# Redesigning a minibinder for a Bdellovibrio copper-binding protein

Our target is a four-helix bundle copper-binding protein from an unclassified Bdellovibrio.

Target sequence: MIPNPSQDSDTAKAIKACFSCSRTCLETLQYCLHQKVSKFTGKQLAILQFCADSCQTSAGMMMADISIHHQSCELTFELCTRCAEECERYQDDTVMSRCADECRRCADICRAMAGMTVQISGNGGREATKPARP

Starting binder: VLEKMLKEFLEKLREAFEKFDEFEEKEKSGEASDEDVEEIEEIIEDIREHFKKVHEELKKEVQ

Modelled complex:
Amino acid sequence: MIPNPSQDSDTAKAIKACFSCSRTCLETLQYCLHQKVSKFTGKQLAILQFCADSCQTSAGMMMADISIHHQSCELTFELCTRCAEECERYQDDTVMSRCADECRRCADICRAMAGMTVQISGNGGREATKPARP
Amino acid sequence: VLEKMLKEFLEKLREAFEKFDEFEEKEKSGEASDEDVEEIEEIIEDIREHFKKVHEELKKEVQ
């Protein structure tokens, strides 16, 4: 049964965001593979794959009510943030821009699910502070 | 088991990102070697292995 309307709503939102981000990352990976070989680095392709994988893992844990999904969401936050940074290097590419926006949105949601302290940072958001409370 | 795996994975991921940034700087300066490329490829493969282990452990917990 649905345990708590507020937590249930936040969890449902996070699950949807993770599946949407995973789909976007995989579609973007497919797009990149059809471009000229030298346009995207192997590292960038791997990061797209890892981001999608992490999103699926976090969504799966949340759906199965596995108690450590907060830790999976922290991992997903890191990967989505890095993926967005890599995609943002291609500002004139609409596919990459859409992927970056989706990854940033998912990263924000995963940060909240991980219980991480919200930081408004101009440094690219690489700094992660430990949550004070769950 | 899964909790420990995720904690270790997160630390490895952060280290990997640092190595990616170092490699990028070497590329910009023209100092990147074949050995540097090999290191990056090994890091990528290690991350893939961590995902594989997490997924196998997750299957056990769901079953």

Every structure and binding outcome here is a computational prediction, and none has been measured.

## The nonpolar face and its polar rim

We begin with L2W+K7L+F9V+I47M, which probably leaves the binder holding the target far less tightly. In the starting binder, Leu2 rests on target Met61 and Ile68, Lys7 on Gln71, Phe9 on Leu75, and Ile47 on Phe50. The variant cannot be placed reliably, so we cannot say which substitution does the damage.

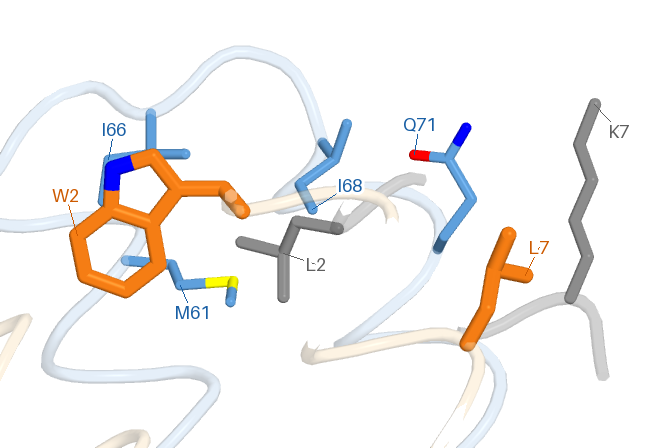
L2W and K7L near target Met61, Ile68 and Gln71, with old side chains gray, new ones orange and target residues blue. The close-ups each come from a single predicted structure, whose polar contacts are dashed; the description keeps to bonds found in a majority of the models.

In round 2, the predicted grip of the R14M+D21E+H55F+V62T variant loosens sharply, and its position is uncertain. Methionine cannot replace binder Arg14's salt bridges to target Glu74 and Glu78, nor phenylalanine His55's hydrogen bonds to target Asp53 and Thr57. Those losses seem likelier causes than lengthening the acid facing target Arg82 or altering the binder's peripheral Val62.

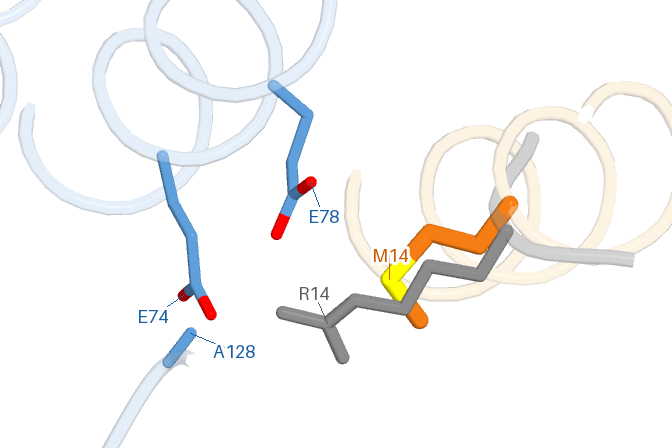
R14M beside target Glu74 and Glu78, with the variant laid onto the earlier design's pose.

## The edges near target Gln71 and Lys43

Round 3 sets V1M+E3R+F23H+R48H against the starting design, and its predicted binding is superior. Binder His23 hydrogen-bonds to target Lys43, where phenylalanine made no lasting contact, and binder Glu27 and Ile40 join it there. His48 keeps the contact with target Phe50 and adds a hydrogen bond to Gln49.

Meanwhile, binder Arg3 stays against target Ile68 and Gln71 without glutamate's hydrogen bond, Phe17 leaves target Glu78, and Met1 remains off the interface. The new polar pairings may explain the gain. We carry all four substitutions forward.

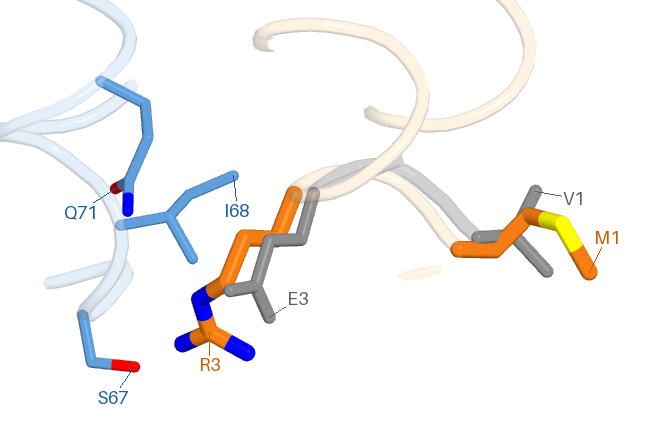
E3R and V1M, shown with target Ser67, Ile68 and Gln71.

Introduced in round 4, R3S+L6Y+H23Y+I44L is a major setback for predicted binding, with no dependable binding mode. Binder Leu6 nestles among target Met61, Ile68, Gln71 and Ser72, where tyrosine may be too large. The variant also shortens Arg3, replaces the histidine bonded to target Lys43, and reshapes the side chain on target Ala46 and Phe50.

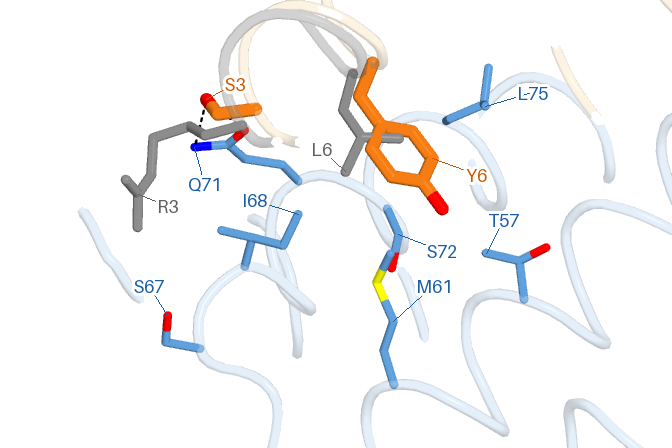
L6Y and R3S near target Met61, Ile68, Gln71 and Ser72.

Round 5 brings D21Y+I40L+I44F+F51L, and the modelled interaction suffers badly. We lose the acid paired with target Arg82 and the ring lying across target Phe50, Asp53 and Ser54, while both binder isoleucines change shape. With no trustworthy structure, the cause stays open.

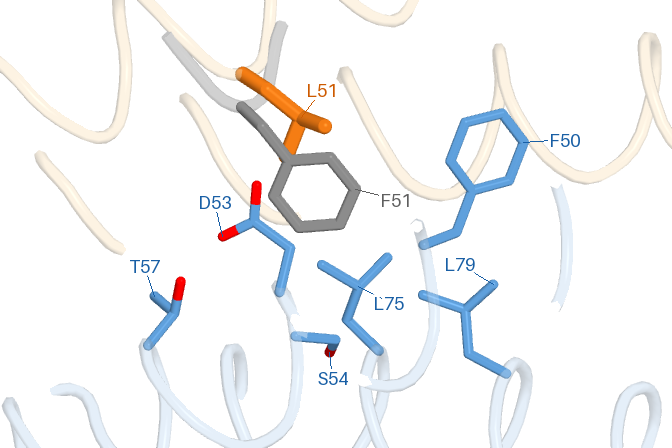
F51L near target Phe50, Asp53 and Ser54, with the variant laid onto the earlier design's pose.

In round 6, E24F+I40Y probably leaves binding much weaker, and the binder finds no convincing position. Its Glu24 forms a salt bridge with target Arg89, and its Ile40 leans on target Lys43. Aromatic rings here may trade a charge pair for bulk that fits poorly.

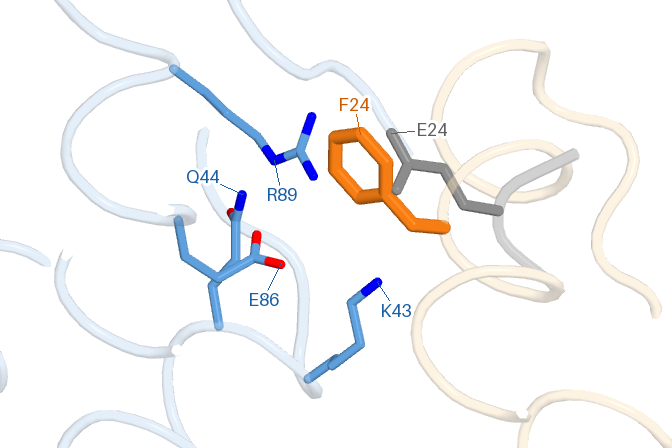
E24F, shown with target Lys43, Glu86 and Arg89.

## The middle of the interface and its flanks

In round 7, the computed grip of the F51Y+L58F variant loosens greatly. Yet binder Tyr51 keeps the old ring's contacts, reaches target Leu79 and hydrogen-bonds to Ser54. Binder Phe58 spreads from target Met61 and Ile66 onto Gly60 and Ala64, while Arg3 loses target Gln71. These contacts do not explain the drop, so notice that touching more need not mean fitting better.

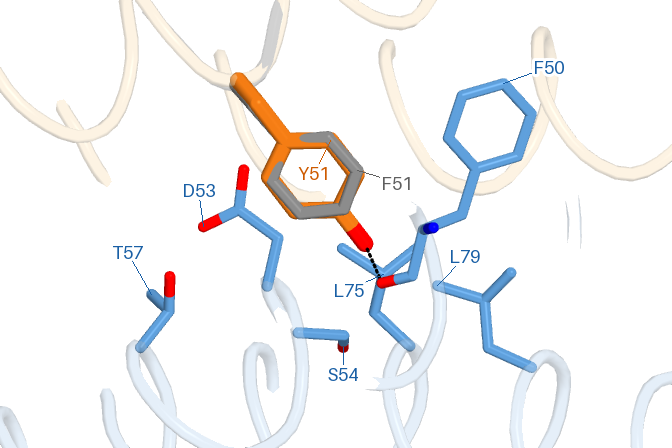
F51Y among target Phe50, Asp53, Ser54 and Leu79.

Round 8 compares R3Y+L13F with the best design so far, and predicted binding is far inferior. Binder Leu13 sits against target Leu75 and Leu79, where a rigid ring could cause crowding. But the arginine on target Ile68 and Gln71 also changes, and the new arrangement is unresolved.

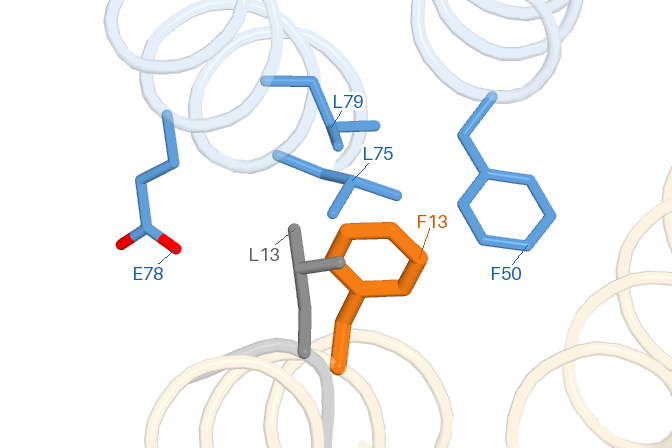
L13F near target Phe50, Leu75 and Leu79.

In round 9, R3K+F51M is a setback for predicted binding. Binder Lys3 keeps arginine's contacts with target Ile68 and Gln71. Binder Met51 still meets target Phe50 and Asp53 but loses Ser54, suggesting that a flexible chain covers this patch less well than phenylalanine's flat ring.

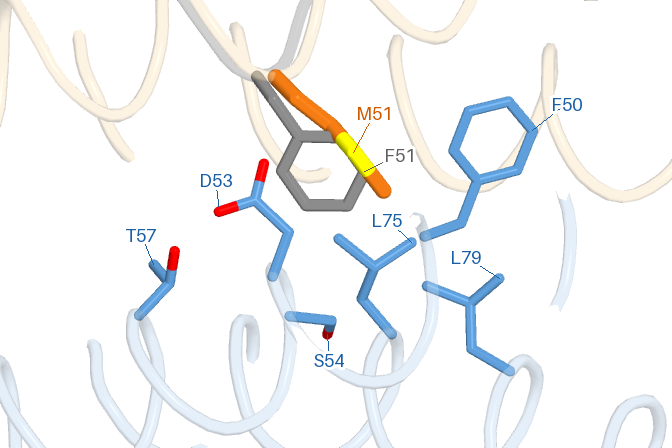
F51M beside target Phe50, Asp53 and Ser54.

With R3M+L6Y+F17Q+F20Y in round 10, the computed interaction suffers heavily, leaving no reliable placement. Besides replacing Arg3 and trying tyrosine at position 6 again, we add polarity at binder Phe17, which lies on target Arg82, and Phe20, which covers target Lys43 and Ile47. Those contacts may depend on nonpolar rings, since even lysine and arginine have greasy stems.

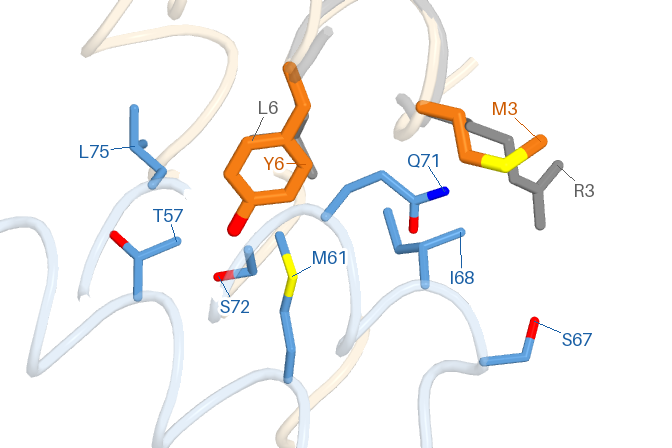
L6Y and R3M near target Met61, Ile68 and Gln71, with the variant laid onto the earlier design's pose.

In round 11, L13N+H48A probably leaves the binder attached far less tightly. Asparagine would face target Leu75 and Leu79, which offer its amide no side-chain partner, and alanine removes the histidine touching target Gln49 and Phe50. Either could matter, as the bound arrangement is uncertain.

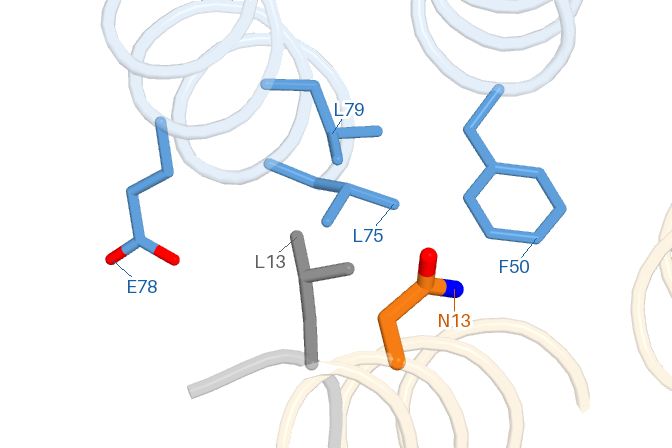
L13N near target Phe50, Leu75 and Leu79.

## The binder's first helix along target Leu75

In round 12, the predicted grip of the F9L+E18K variant tightens. Binder Leu9 touches target Leu75 as phenylalanine did, and position 18 stays off the interface. Elsewhere, binder Phe51 reaches target Leu75 and Leu58 reaches Gly60. Binder Arg3 slips off target Gln71, and His48 and His55 lose hydrogen bonds to target Gln49 and Asp53, respectively.

Perhaps leucine lets the helices settle differently, or the charge reversal helps, but the contacts cannot decide this. We keep both substitutions.

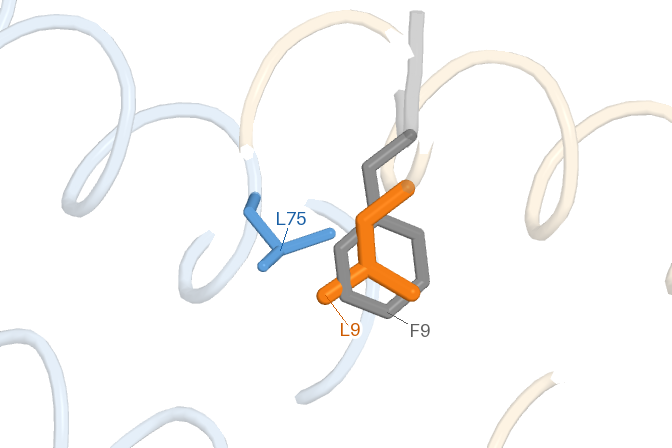
F9L beside target Leu75.

Round 13 sets L10F+L13Q against this new best design so far, and its modelled binding is markedly inferior, with no settled orientation. Binder Leu10 lies on target Glu74, Leu75 and Glu78, and Leu13 on target Phe50, Leu75 and Leu79. Added bulk at one and polarity at the other plausibly spoil the fit around target Leu75.

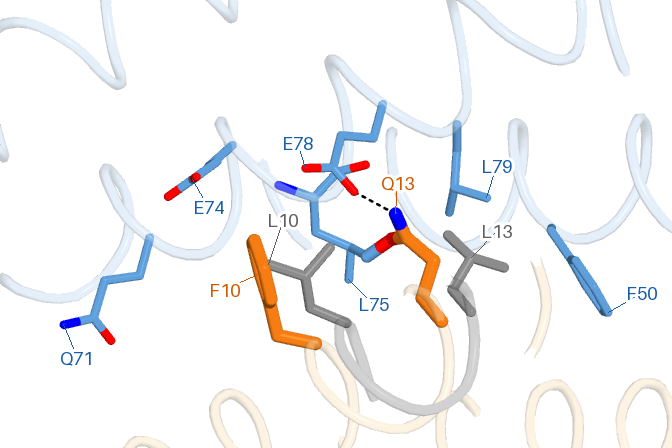
L10F and L13Q around target Glu74, Leu75 and Leu79.

In round 14, L10F+I47M is a severe setback for predicted binding, again without a credible complex. Binder Leu13 is intact this time, which strengthens our suspicion of phenylalanine at position 10. However, methionine replaces the isoleucine on target Phe50, as it did in round 1, so neither substitution is isolated.

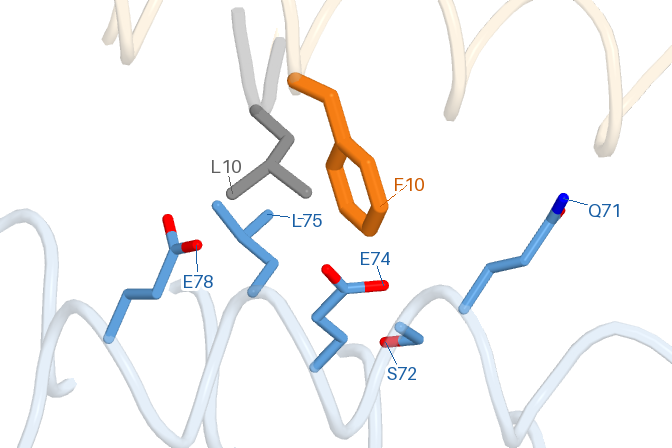
L10F near target Glu74, Leu75 and Glu78.

With L2M+R14N in round 15, the predicted interaction suffers greatly. Binder Met2 keeps target Met61 but lets go of Ile68. Binder Asn14, short and neutral, only grazes target Glu78, and the salt bridges to Glu74 and Glu78 disappear. As in round 2, we can infer that this acidic patch favors a long, positive side chain.

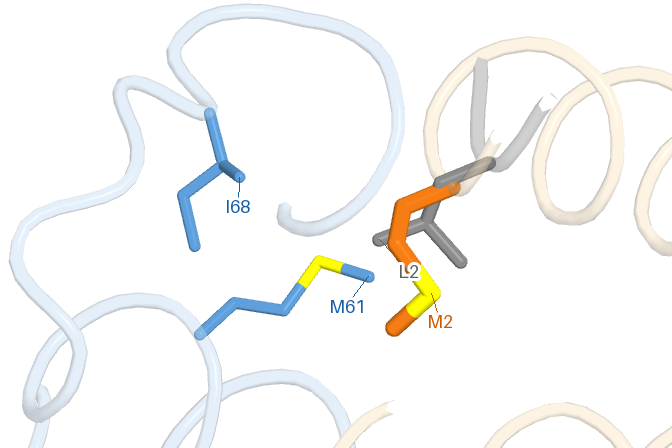
L2M beside target Met61 and Ile68.

In round 16, L13V+H48T probably leaves the binder holding the target more tightly. Binder Val13 retains target Leu75 and Leu79 but gives up Phe50. Binder Thr48 leaves target Gln49 and just brushes Phe50. Lost contacts do not explain a gain, though a compact, nonpolar residue at position 13 would fit the poor showing of variants with phenylalanine, asparagine or glutamine there. Both substitutions go forward.

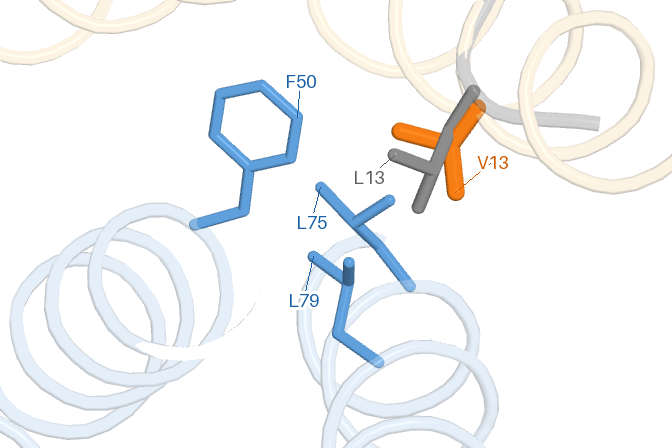
L13V, shown with target Phe50, Leu75 and Leu79.

## The ends of the binding face

In round 17, the modelled grip of the R3L+V54P+L58Y+V62I variant loosens drastically. Binder Tyr58 trades target Thr57 for Ala64 and Ile66, and hydrogen-bonds to the backbone of Gly60. But binder Leu3 loses target Ile68, and positions 54 and 62 lose their faint contacts. Proline tends to distort helices, which may be why neighboring His55 loses its hydrogen bonds to target Asp53 and Thr57.

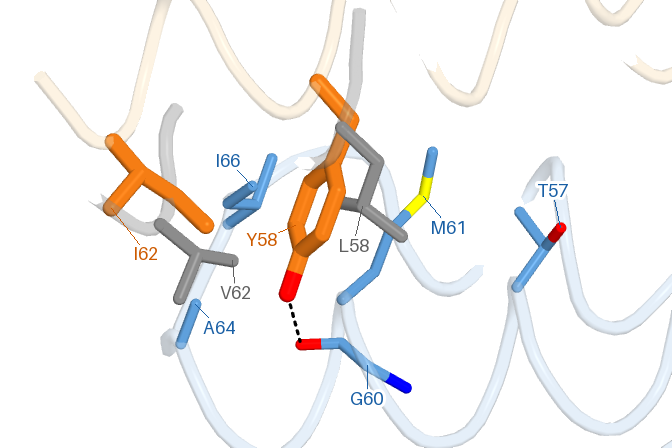
L58Y and V62I near target Gly60, Met61, Ala64 and Ile66.

Round 18 compares L2V+L10Q+F20Y+E27R with the best design so far, and predicted binding is far inferior, with no reliable placement. Arginine would repel target Lys43, which binder Glu27 attracts. The other substitutions shorten the side chain on target Met61 and Ile68 and bring polar groups toward target Leu75 and Ile47. Any of these could contribute.

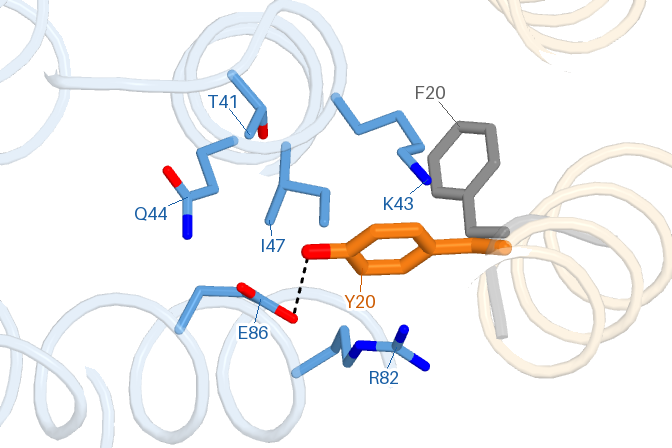
F20Y near target Lys43, Ile47 and Arg82.

## What this target wants

The best design overall comes from round 16. It carries V1M+E3R+F9L+L13V+E18K+F23H+R48T relative to the start, and is predicted to bind far better, with a confidently modelled interface.

Final binder: MLRKMLKELLEKVREAFKKFDEHEEKEKSGEASDEDVEEIEEIIEDITEHFKKVHEELKKEVQ

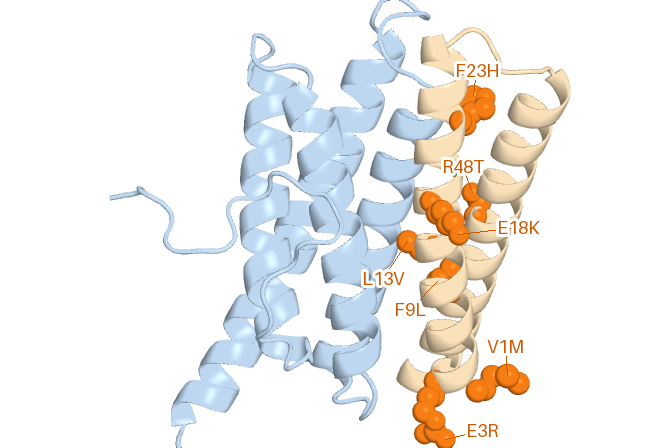
The whole final complex, with the target pale blue, the binder pale orange and side chains that differ from the start as orange spheres.

The predictions favor a nonpolar center of modest-sized side chains. Binder Leu2, Leu6 and Leu58 gather around target Met61, while Leu9, Leu10 and Val13 cover target Leu75. Binder Ile44 and Ile47 meet target Phe50. Phenylalanine suits binder positions 17 and 20, over target Ile47, and position 51, spanning target Phe50, Ser54, Leu75 and Leu79.

Around that center, they favor matched polar partners. Binder Arg14 pairs with target Glu74 and Glu78, Asp21 with Arg82, and Glu24 with Arg89. Binder His23 and Glu27 hold target Lys43, His55 hydrogen-bonds to target Asp53 and Thr57, and Arg3 lies along target Ile68 and Gln71.

They disfavor rings at binder positions 2, 6, 10, 13 and 58, polar side chains facing the target's leucines, replacing Phe51, breaking the salt bridges, and proline within the helix. Since every round combines substitutions, these preferences are inferences from groups of changes.